# The interface between a minibinder and elongation factor 1-beta

The starting design is a helical minibinder of 77 residues, modelled with its second and third helices against elongation factor 1-beta from Euryarchaeota. All structures and outcomes described here are computed predictions, not measurements.

Target sequence: MGRVAATIKIMPKDPDVDMDKLKDEIKKMIPKGVELKNFDVKPIAFGLMALYALFVMEDKEGGTEDIERAISRLEDVESVMVESVGLI

Starting binder sequence: MSDEEIQKVLEAKFRELAKDIPGVTDDMIKRAAKELLAILIASGGTADDIDDIYEESASYIKLGFKWDAKLRARAAQ

Predicted starting complex, target first:
């Protein structure tokens, strides 16, 4: 089936952001046809921590844009970046 | 340009980047510059790549300074 796996890197605004609360907020906004597979919290550089989310969705035009935009609007989110996209 | 000279160029850039962020110390700047220098070296970069790696990293470095300053302010309370 034409499915896409996308890893999205989510940067919190500050070190006090509750990552579990952020995960719960993201779970509430998952668009139809998109499946959240997992989260991972990792250090990256310069003392920063990032939340990585793995989504699986149908291979269609603009597939990650809706979830990117939704996550970007969250109060505790500094930035969102699609780290990787691949057919599965 | 030697690694030490590159380090000092990065420190100057980070000092300017952090000038309006309260609570950023010289040690924080030196540490961040050393980390970016290590990333530059690991990627096979040279002094010619300083501006590019700085521009690619500047937003993360600035955010890192803000986080560190906030954590230090809480610890000093």
């Amino acid at each position: 089936m034409g499915r896409v796996a996308a890893t999205i890197k989510i940067m919190p605004k500050d070190p006090d952001v509750d990552m579990d609360k952020l995960k719960d907020e993201i779970k509430k906004m998952i668009p139809k046809g998109v499946e959240l597979k997992n989260f991972d919290v990792k250090p990256i550089a310069f003392g920063l921590m990032a939340l990585y989310a793995l989504f699986v969705m149908e291979d269609k035009e603009g597939g990650t844009e809706d979830i990117e935009r939704a996550i970007s609007r969250l109060e505790d989110v500094e930035s969102v970046m699609v780290e990787s996209v691949g057919l599965i | 340009m030697s690694d030490e000279e590159i380090q000092k160029v990065l420190e100057a850039k980070f000092r300017e980047l952090a000038k309006d962020i309260p609570g950023v110390t010289d040690d924080m700047i030196k540490r961040a510059a050393k980390e970016l220098l290590a990333i530059l070296i690991a990627s096979g970069g040279t002094a010619d790549d300083i501006d590019d790696i700085y521009e690619e990293s500047a937003s993360y470095i600035k955010l890192g300074f803000k986080w560190d300053a906030k954590l230090r302010a809480r610890a000093a309370q």

Binder residues E35, L36 and I61 gather around the target's loop residue F46, and E35 also hydrogen-bonds to its backbone. Binder Y60 and L63 lie against the target's strands, where Y60 hydrogen-bonds to K9. Further along helix 3, W67, K70, L71 and R74 meet the target's stretch from P12 to D16, with K70 and R74 forming salt bridges to the acidic loop there.

Each trial introduces mutations into the baseline, meaning the best binder so far, and is compared with it.

## The F46 loop and its neighbours

The first trial combines E35A, I61E and K70N, and comes out far behind in the prediction. The variant has no reliable placement, so only the old contacts can guide an explanation. Alanine cannot make the side-chain hydrogen bond to target F46, glutamate brings charge beside that ring, and asparagine cannot form salt bridges with target D14 and D16. Any of these could contribute.

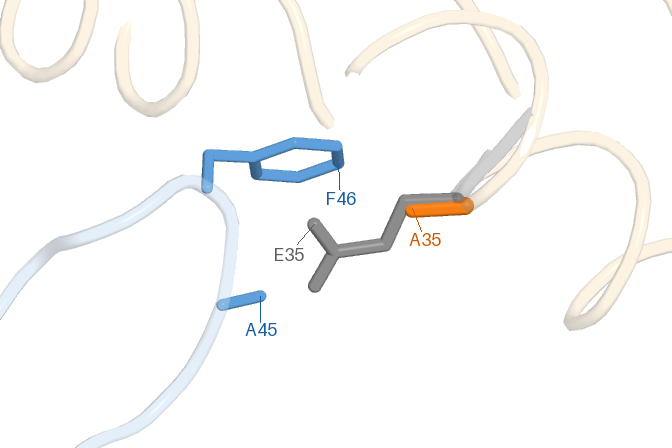
E35A near target A45 and F46, overlaid on the baseline pose, with the old side chain gray, the new one orange and target residues blue. Here and below, any dashes link polar atoms that lie close in one sampled model; some don't hold up in repeat predictions, and the text doesn't count them.

With L36H and I61P, predicted affinity is far lower, and again the binding position is uncertain. Both original side chains rest against target F46. Histidine is more polar than leucine, and proline probably distorts helix 3 because it cannot donate a backbone hydrogen bond.

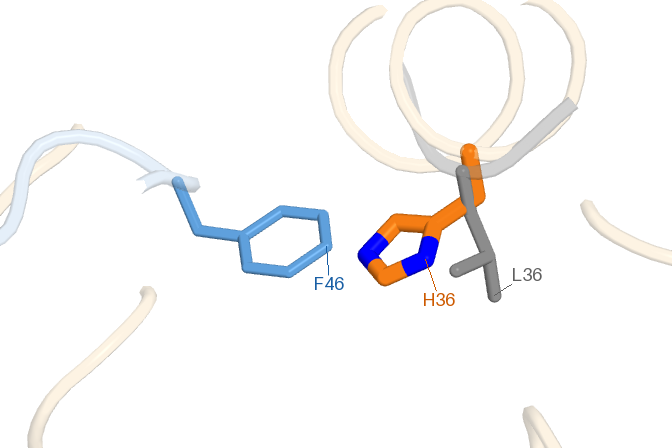
L36H beside target F46, with the variant laid onto the baseline pose.

E35W, Y60E and W67K together fall far behind in the prediction, yielding no dependable complex. All three replace hydrogen-bonding residues. The change at 67 may be costly, since the broad tryptophan ring spans target P12 to P15, L48 and M49, a surface that a slender lysine would cover poorly.

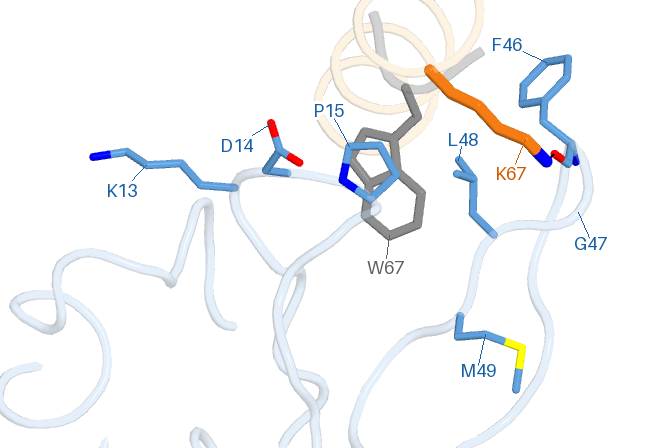
W67K with target K13 to P15 and F46 to M49.

A32Y, E35Y and I61L give lower predicted affinity. Binder A32 only grazes target F46, whereas Y32 lies against it, as does L61. Binder Y60 also gains contact with F46, and K70 with target D14. However, Y35 keeps the packing on target A45 and F46 without the backbone hydrogen bond, and binder L36 loses touch with F46. These losses may outweigh the added contact.

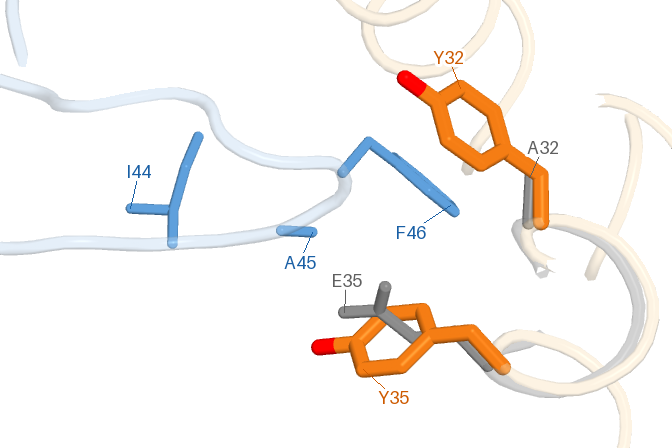
E35Y and A32Y beside target I44, A45 and F46.

Predicted affinity drops steeply with L36F, I39A and Y60F, and the model cannot place the binder with confidence. Phenylalanine at 60 lacks the hydroxyl that bonds to target K9. The other mutations add bulk at 36 and remove it at 39, which may spoil the fit around target F46.

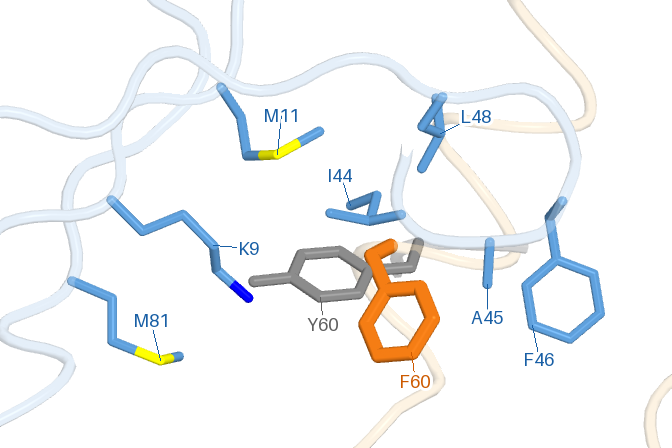
Y60F among target K9, M11, I44, A45, F46, L48 and M81.

The pair I39M and G64K also comes out far behind in the prediction, without a trustworthy pose. Both original residues make only marginal contact with the target. Binder G64, though, sits by the target's hydrophobic F46 and L48, where a long, charged side chain may find neither room nor a partner.

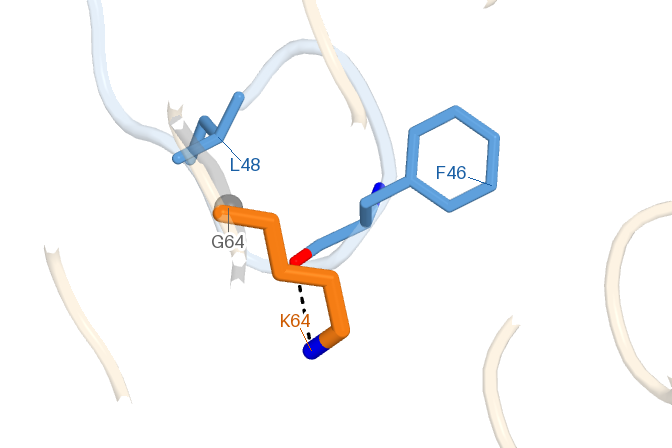
G64K beside target F46 and L48.

For I39V with W67R, predicted affinity is much lower and the docking is unresolved. Valine only shortens a side chain that skims target F46, so suspicion falls more on arginine. It can donate hydrogen bonds, but seems a poor substitute for an aromatic ring against target P15, L48 and M49.

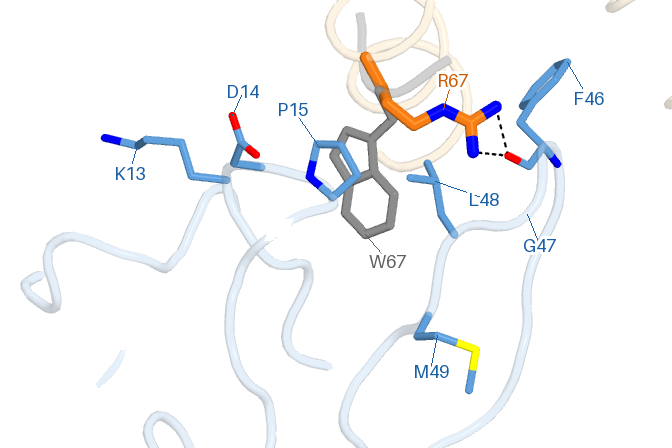
W67R with target K13 to P15 and F46 to M49.

K13L and A32I come out ahead in the prediction, and both are carried into a new baseline. Where alanine hardly reaches target F46, I32 packs against it. Binder I39 and Y60 now meet that ring too, and K70 adds packing on target D14. A fuller hydrophobic enclosure of F46 is a plausible cause. Binder position 13, in helix 1, has no consistent target contact before or after, but an indirect contribution cannot be excluded.

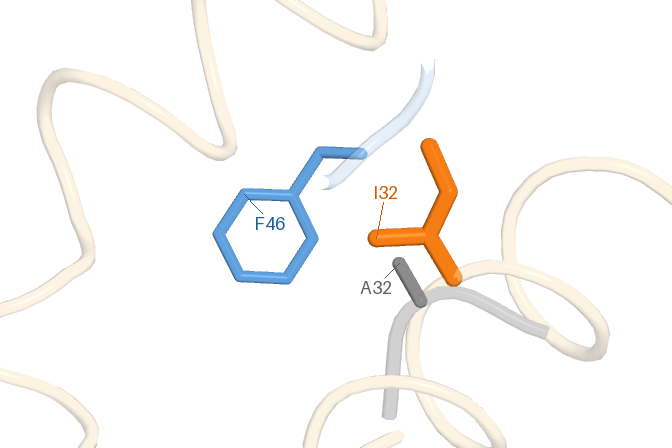
A32I beside target F46.

## Helix 3 along the strands and the acidic loop

Y60W, L63F and K70Y put the design far behind in the prediction, with no credible pose. Larger rings at 60 and 63 may crowd the target's strands around M11, L48 and E78. Tyrosine at 70 also removes the positive charge that pairs with target D14 and D16.

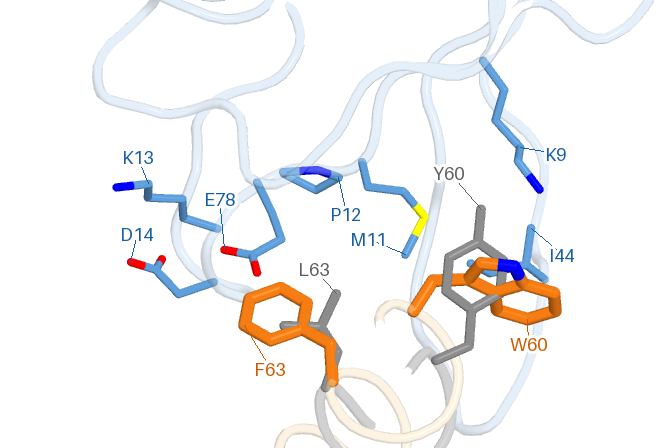
Y60W and L63F with target K9, M11 to D14, I44 and E78.

K70R and L71F lower predicted affinity sharply, and the binder's placement becomes uncertain. Both original residues lie against target P15. Arginine retains the charge needed for target D14 and D16, so the difficulty may be the shape of these bulkier side chains, although the old contacts cannot settle this.

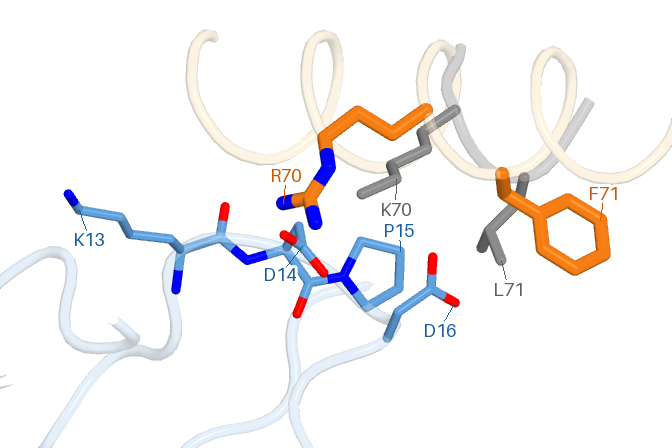
K70R and L71F near target K13 to D16, overlaid on the baseline pose.

The combination I61W, L63R and K70M lands far behind in the prediction and gives no convincing complex. Tryptophan may be too large for the space beside target F46, and methionine cannot keep the salt bridges of binder K70. Arginine could in principle pair with target E78, but it replaces a leucine that also covers the nonpolar target L48.

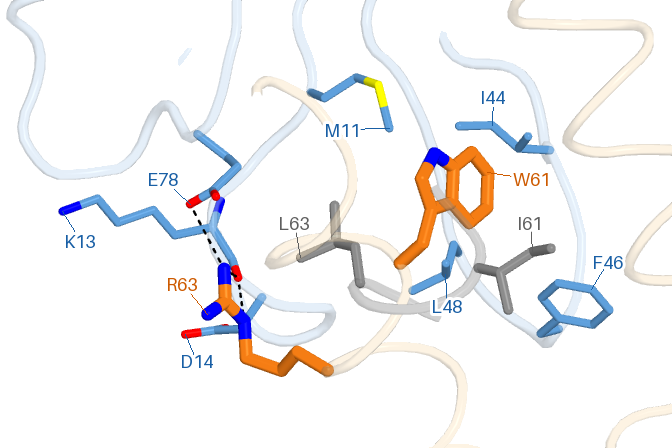
L63R and I61W with target M11, K13, D14, I44, F46, L48 and E78.

## The binder's face around F46 and L48

With L10F and I32F, predicted affinity is higher, and this variant becomes the baseline. Binder F32 takes over the packing on target F46, while binder I39 and S57 lose contact with it. Two aromatic rings may fit together better than a ring and a branched chain. Binder position 10 makes no lasting target contact in either form, and its share of the gain is unknown.

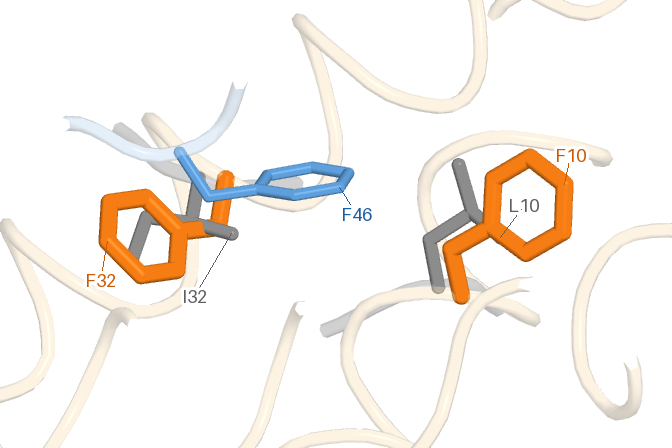
I32F and L10F, shown with target F46.

F32K and L36N come out behind in the prediction. Both new residues still touch target F46, K32 adds a hydrogen bond to its backbone, and binder I39 and S57 regain contact. The result suggests that the kind of contact matters: polar side chains probably shelter a phenyl ring less well than the hydrophobic ones they replace.

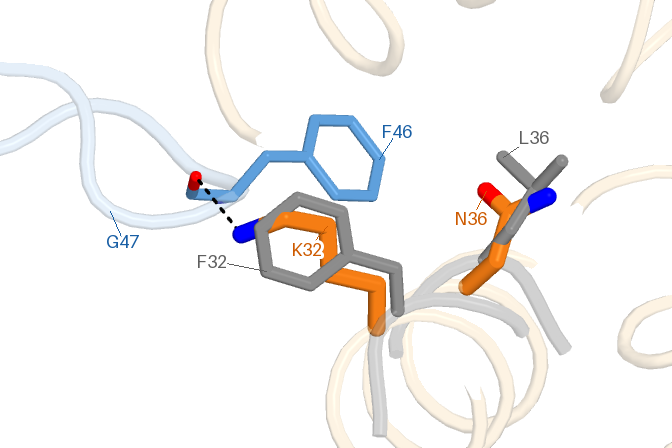
F32K and L36N beside target F46 and G47.

Predicted affinity is far lower with Y60M and W67F. Binder M60 lies on target I44, F46 and L48, but gives up M11 and the hydrogen bond to K9. Binder F67 preserves much of the tryptophan's footprint, yet no longer reaches target M49 and has no ring NH to offer the backbone of target K13. Losing both polar anchors is a likely explanation.

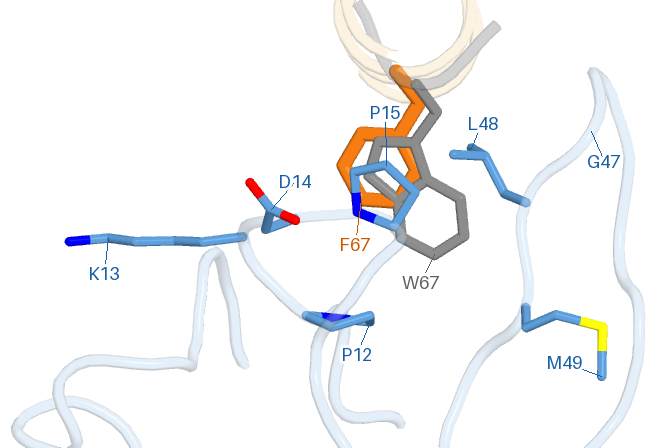
W67F with target P12 to P15 and G47 to M49.

E35Y, Y60F and R74K leave the design far behind in the prediction, with its position on the target undetermined. The first two remove the groups that bond to the target's F46 backbone and K9. Lysine at 74 keeps its charge, but may reach target D16 less easily than arginine.

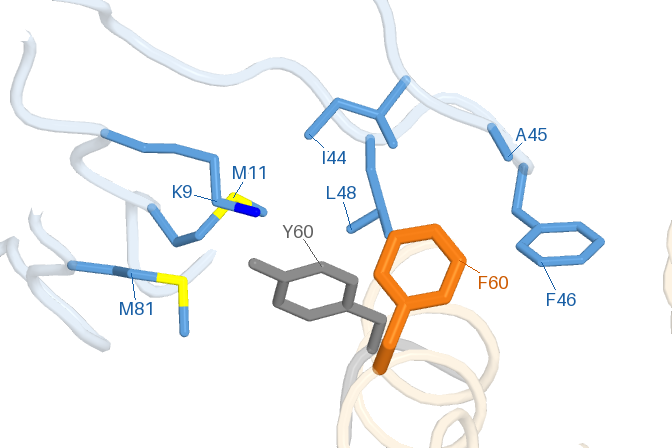
Y60F with target K9, M11, I44 to F46, L48 and M81.

A large fall in predicted affinity follows L36F, I39V and R74Q. Binder F36 still meets target F46, but V39 loses even the faint contact with A45 and F46, and binder Y60 comes away from target L48. At 74, the salt bridge to target D16 becomes a hydrogen bond from a neutral side chain. Weaker electrostatic attraction and altered packing may both count.

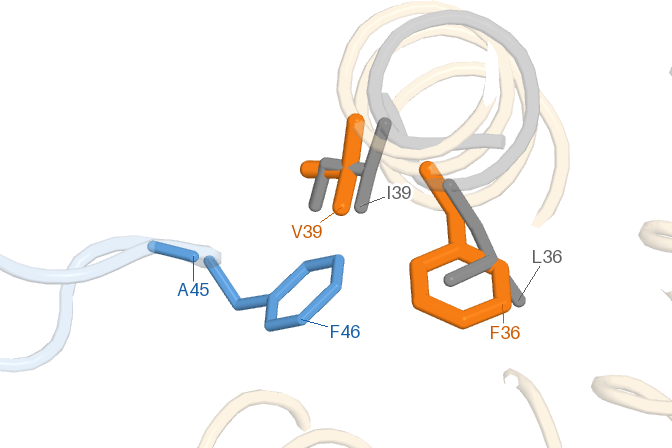
L36F and I39V beside target A45 and F46.

F32I with G64F comes out far behind in the prediction, and no pose can be trusted. Isoleucine at 32 is compatible with a well-placed binder in an earlier baseline, which makes G64F the likelier cause. As with lysine at this position, the side chain probably intrudes on space needed by target F46 and L48.

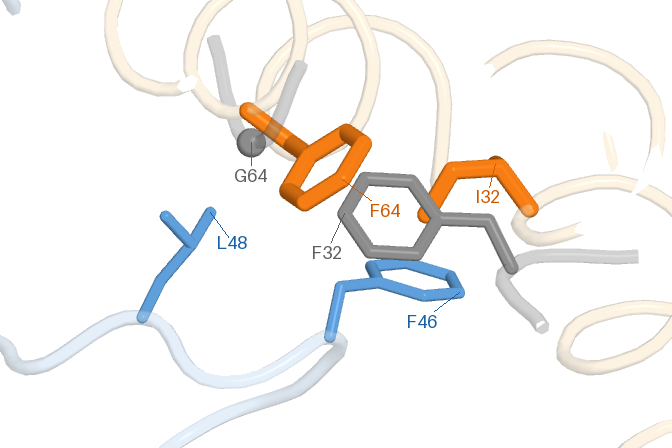
G64F and F32I beside target F46 and L48.

## The strand surface from K9 to E78

S57Q, Y60D and K62R raise predicted affinity, and all three pass into the baseline. Binder D60 turns the hydrogen bond with target K9 into a salt bridge and still touches L48, though it gives up M11 and I44. Binder Q57 just brushes target F46, and position 62 remains without a stable contact. The charge pair is the most plausible source of the gain, but it is not tested alone. The earlier Y60E also offers a negative charge; its longer chain or its companions, E35W and W67K, may account for the different result.

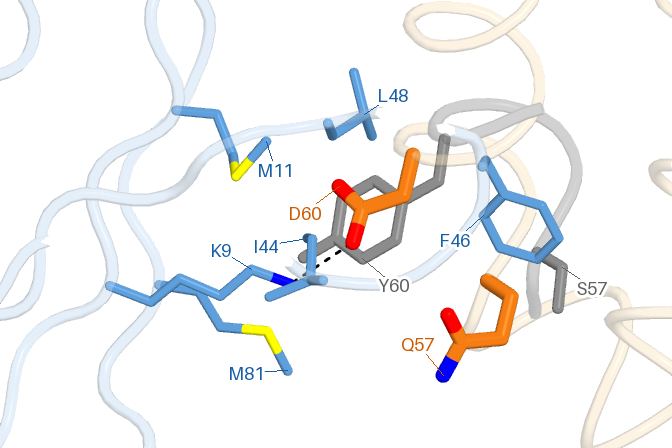
Y60D and S57Q with target K9, M11, I44, F46, L48 and M81.

With L36I and L63E, predicted affinity is much lower. Binder I36 stays against target F46, but E63 loses target M11 and places a negative charge near target E78. Binder W67 also loses its packing and backbone hydrogen bond with target K13. Repulsion at 63 may shift helix 3 enough to disturb this neighbouring anchor.

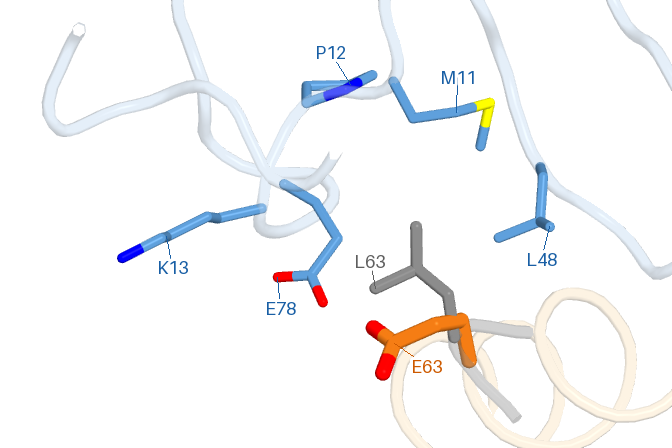
L63E with target M11 to K13, L48 and E78.

## What the target asks of a binder

The best design carries L10F, K13L, A32F, S57Q, Y60D and K62R. It comes out far ahead of the start in the prediction, and its interface is modelled with confidence.

Final binder sequence: MSDEEIQKVFEALFRELAKDIPGVTDDMIKRFAKELLAILIASGGTADDIDDIYEEQASDIRLGFKWDAKLRARAAQ

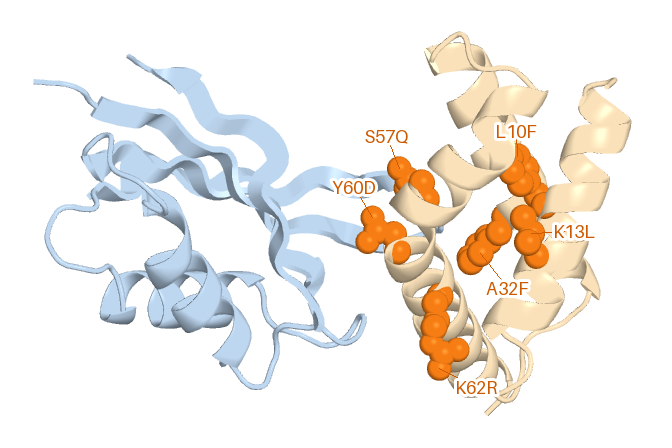
The final complex, with the target pale blue, the binder pale orange and side chains that differ from the start as orange spheres.

Because every trial changes several residues, preferences at individual positions remain inferences. Around target F46, the predictions favor a hydrophobic enclosure formed by binder F32, L36, I39 and I61, with E35 bonding to the loop's backbone. Glycine at 64 appears to leave necessary room.

Along the strands, they favor aspartate at 60 opposite target K9, and leucine at 63 against target M11, L48 and E78. At 67 they favor tryptophan, which combines broad packing with a hydrogen bond to the backbone of target K13. The acidic loop is best served by binder K70 and R74, which pair with target D14 and D16, while L71 rests on target P15.

The predictions argue against polar replacements at 32, 36 and 61, proline within helix 3, large side chains at 64 and negative charge beside target E78. They also discourage giving up the hydrogen bonds and salt bridges at 35, 60, 67, 70 and 74 in exchange for hydrophobic contact alone.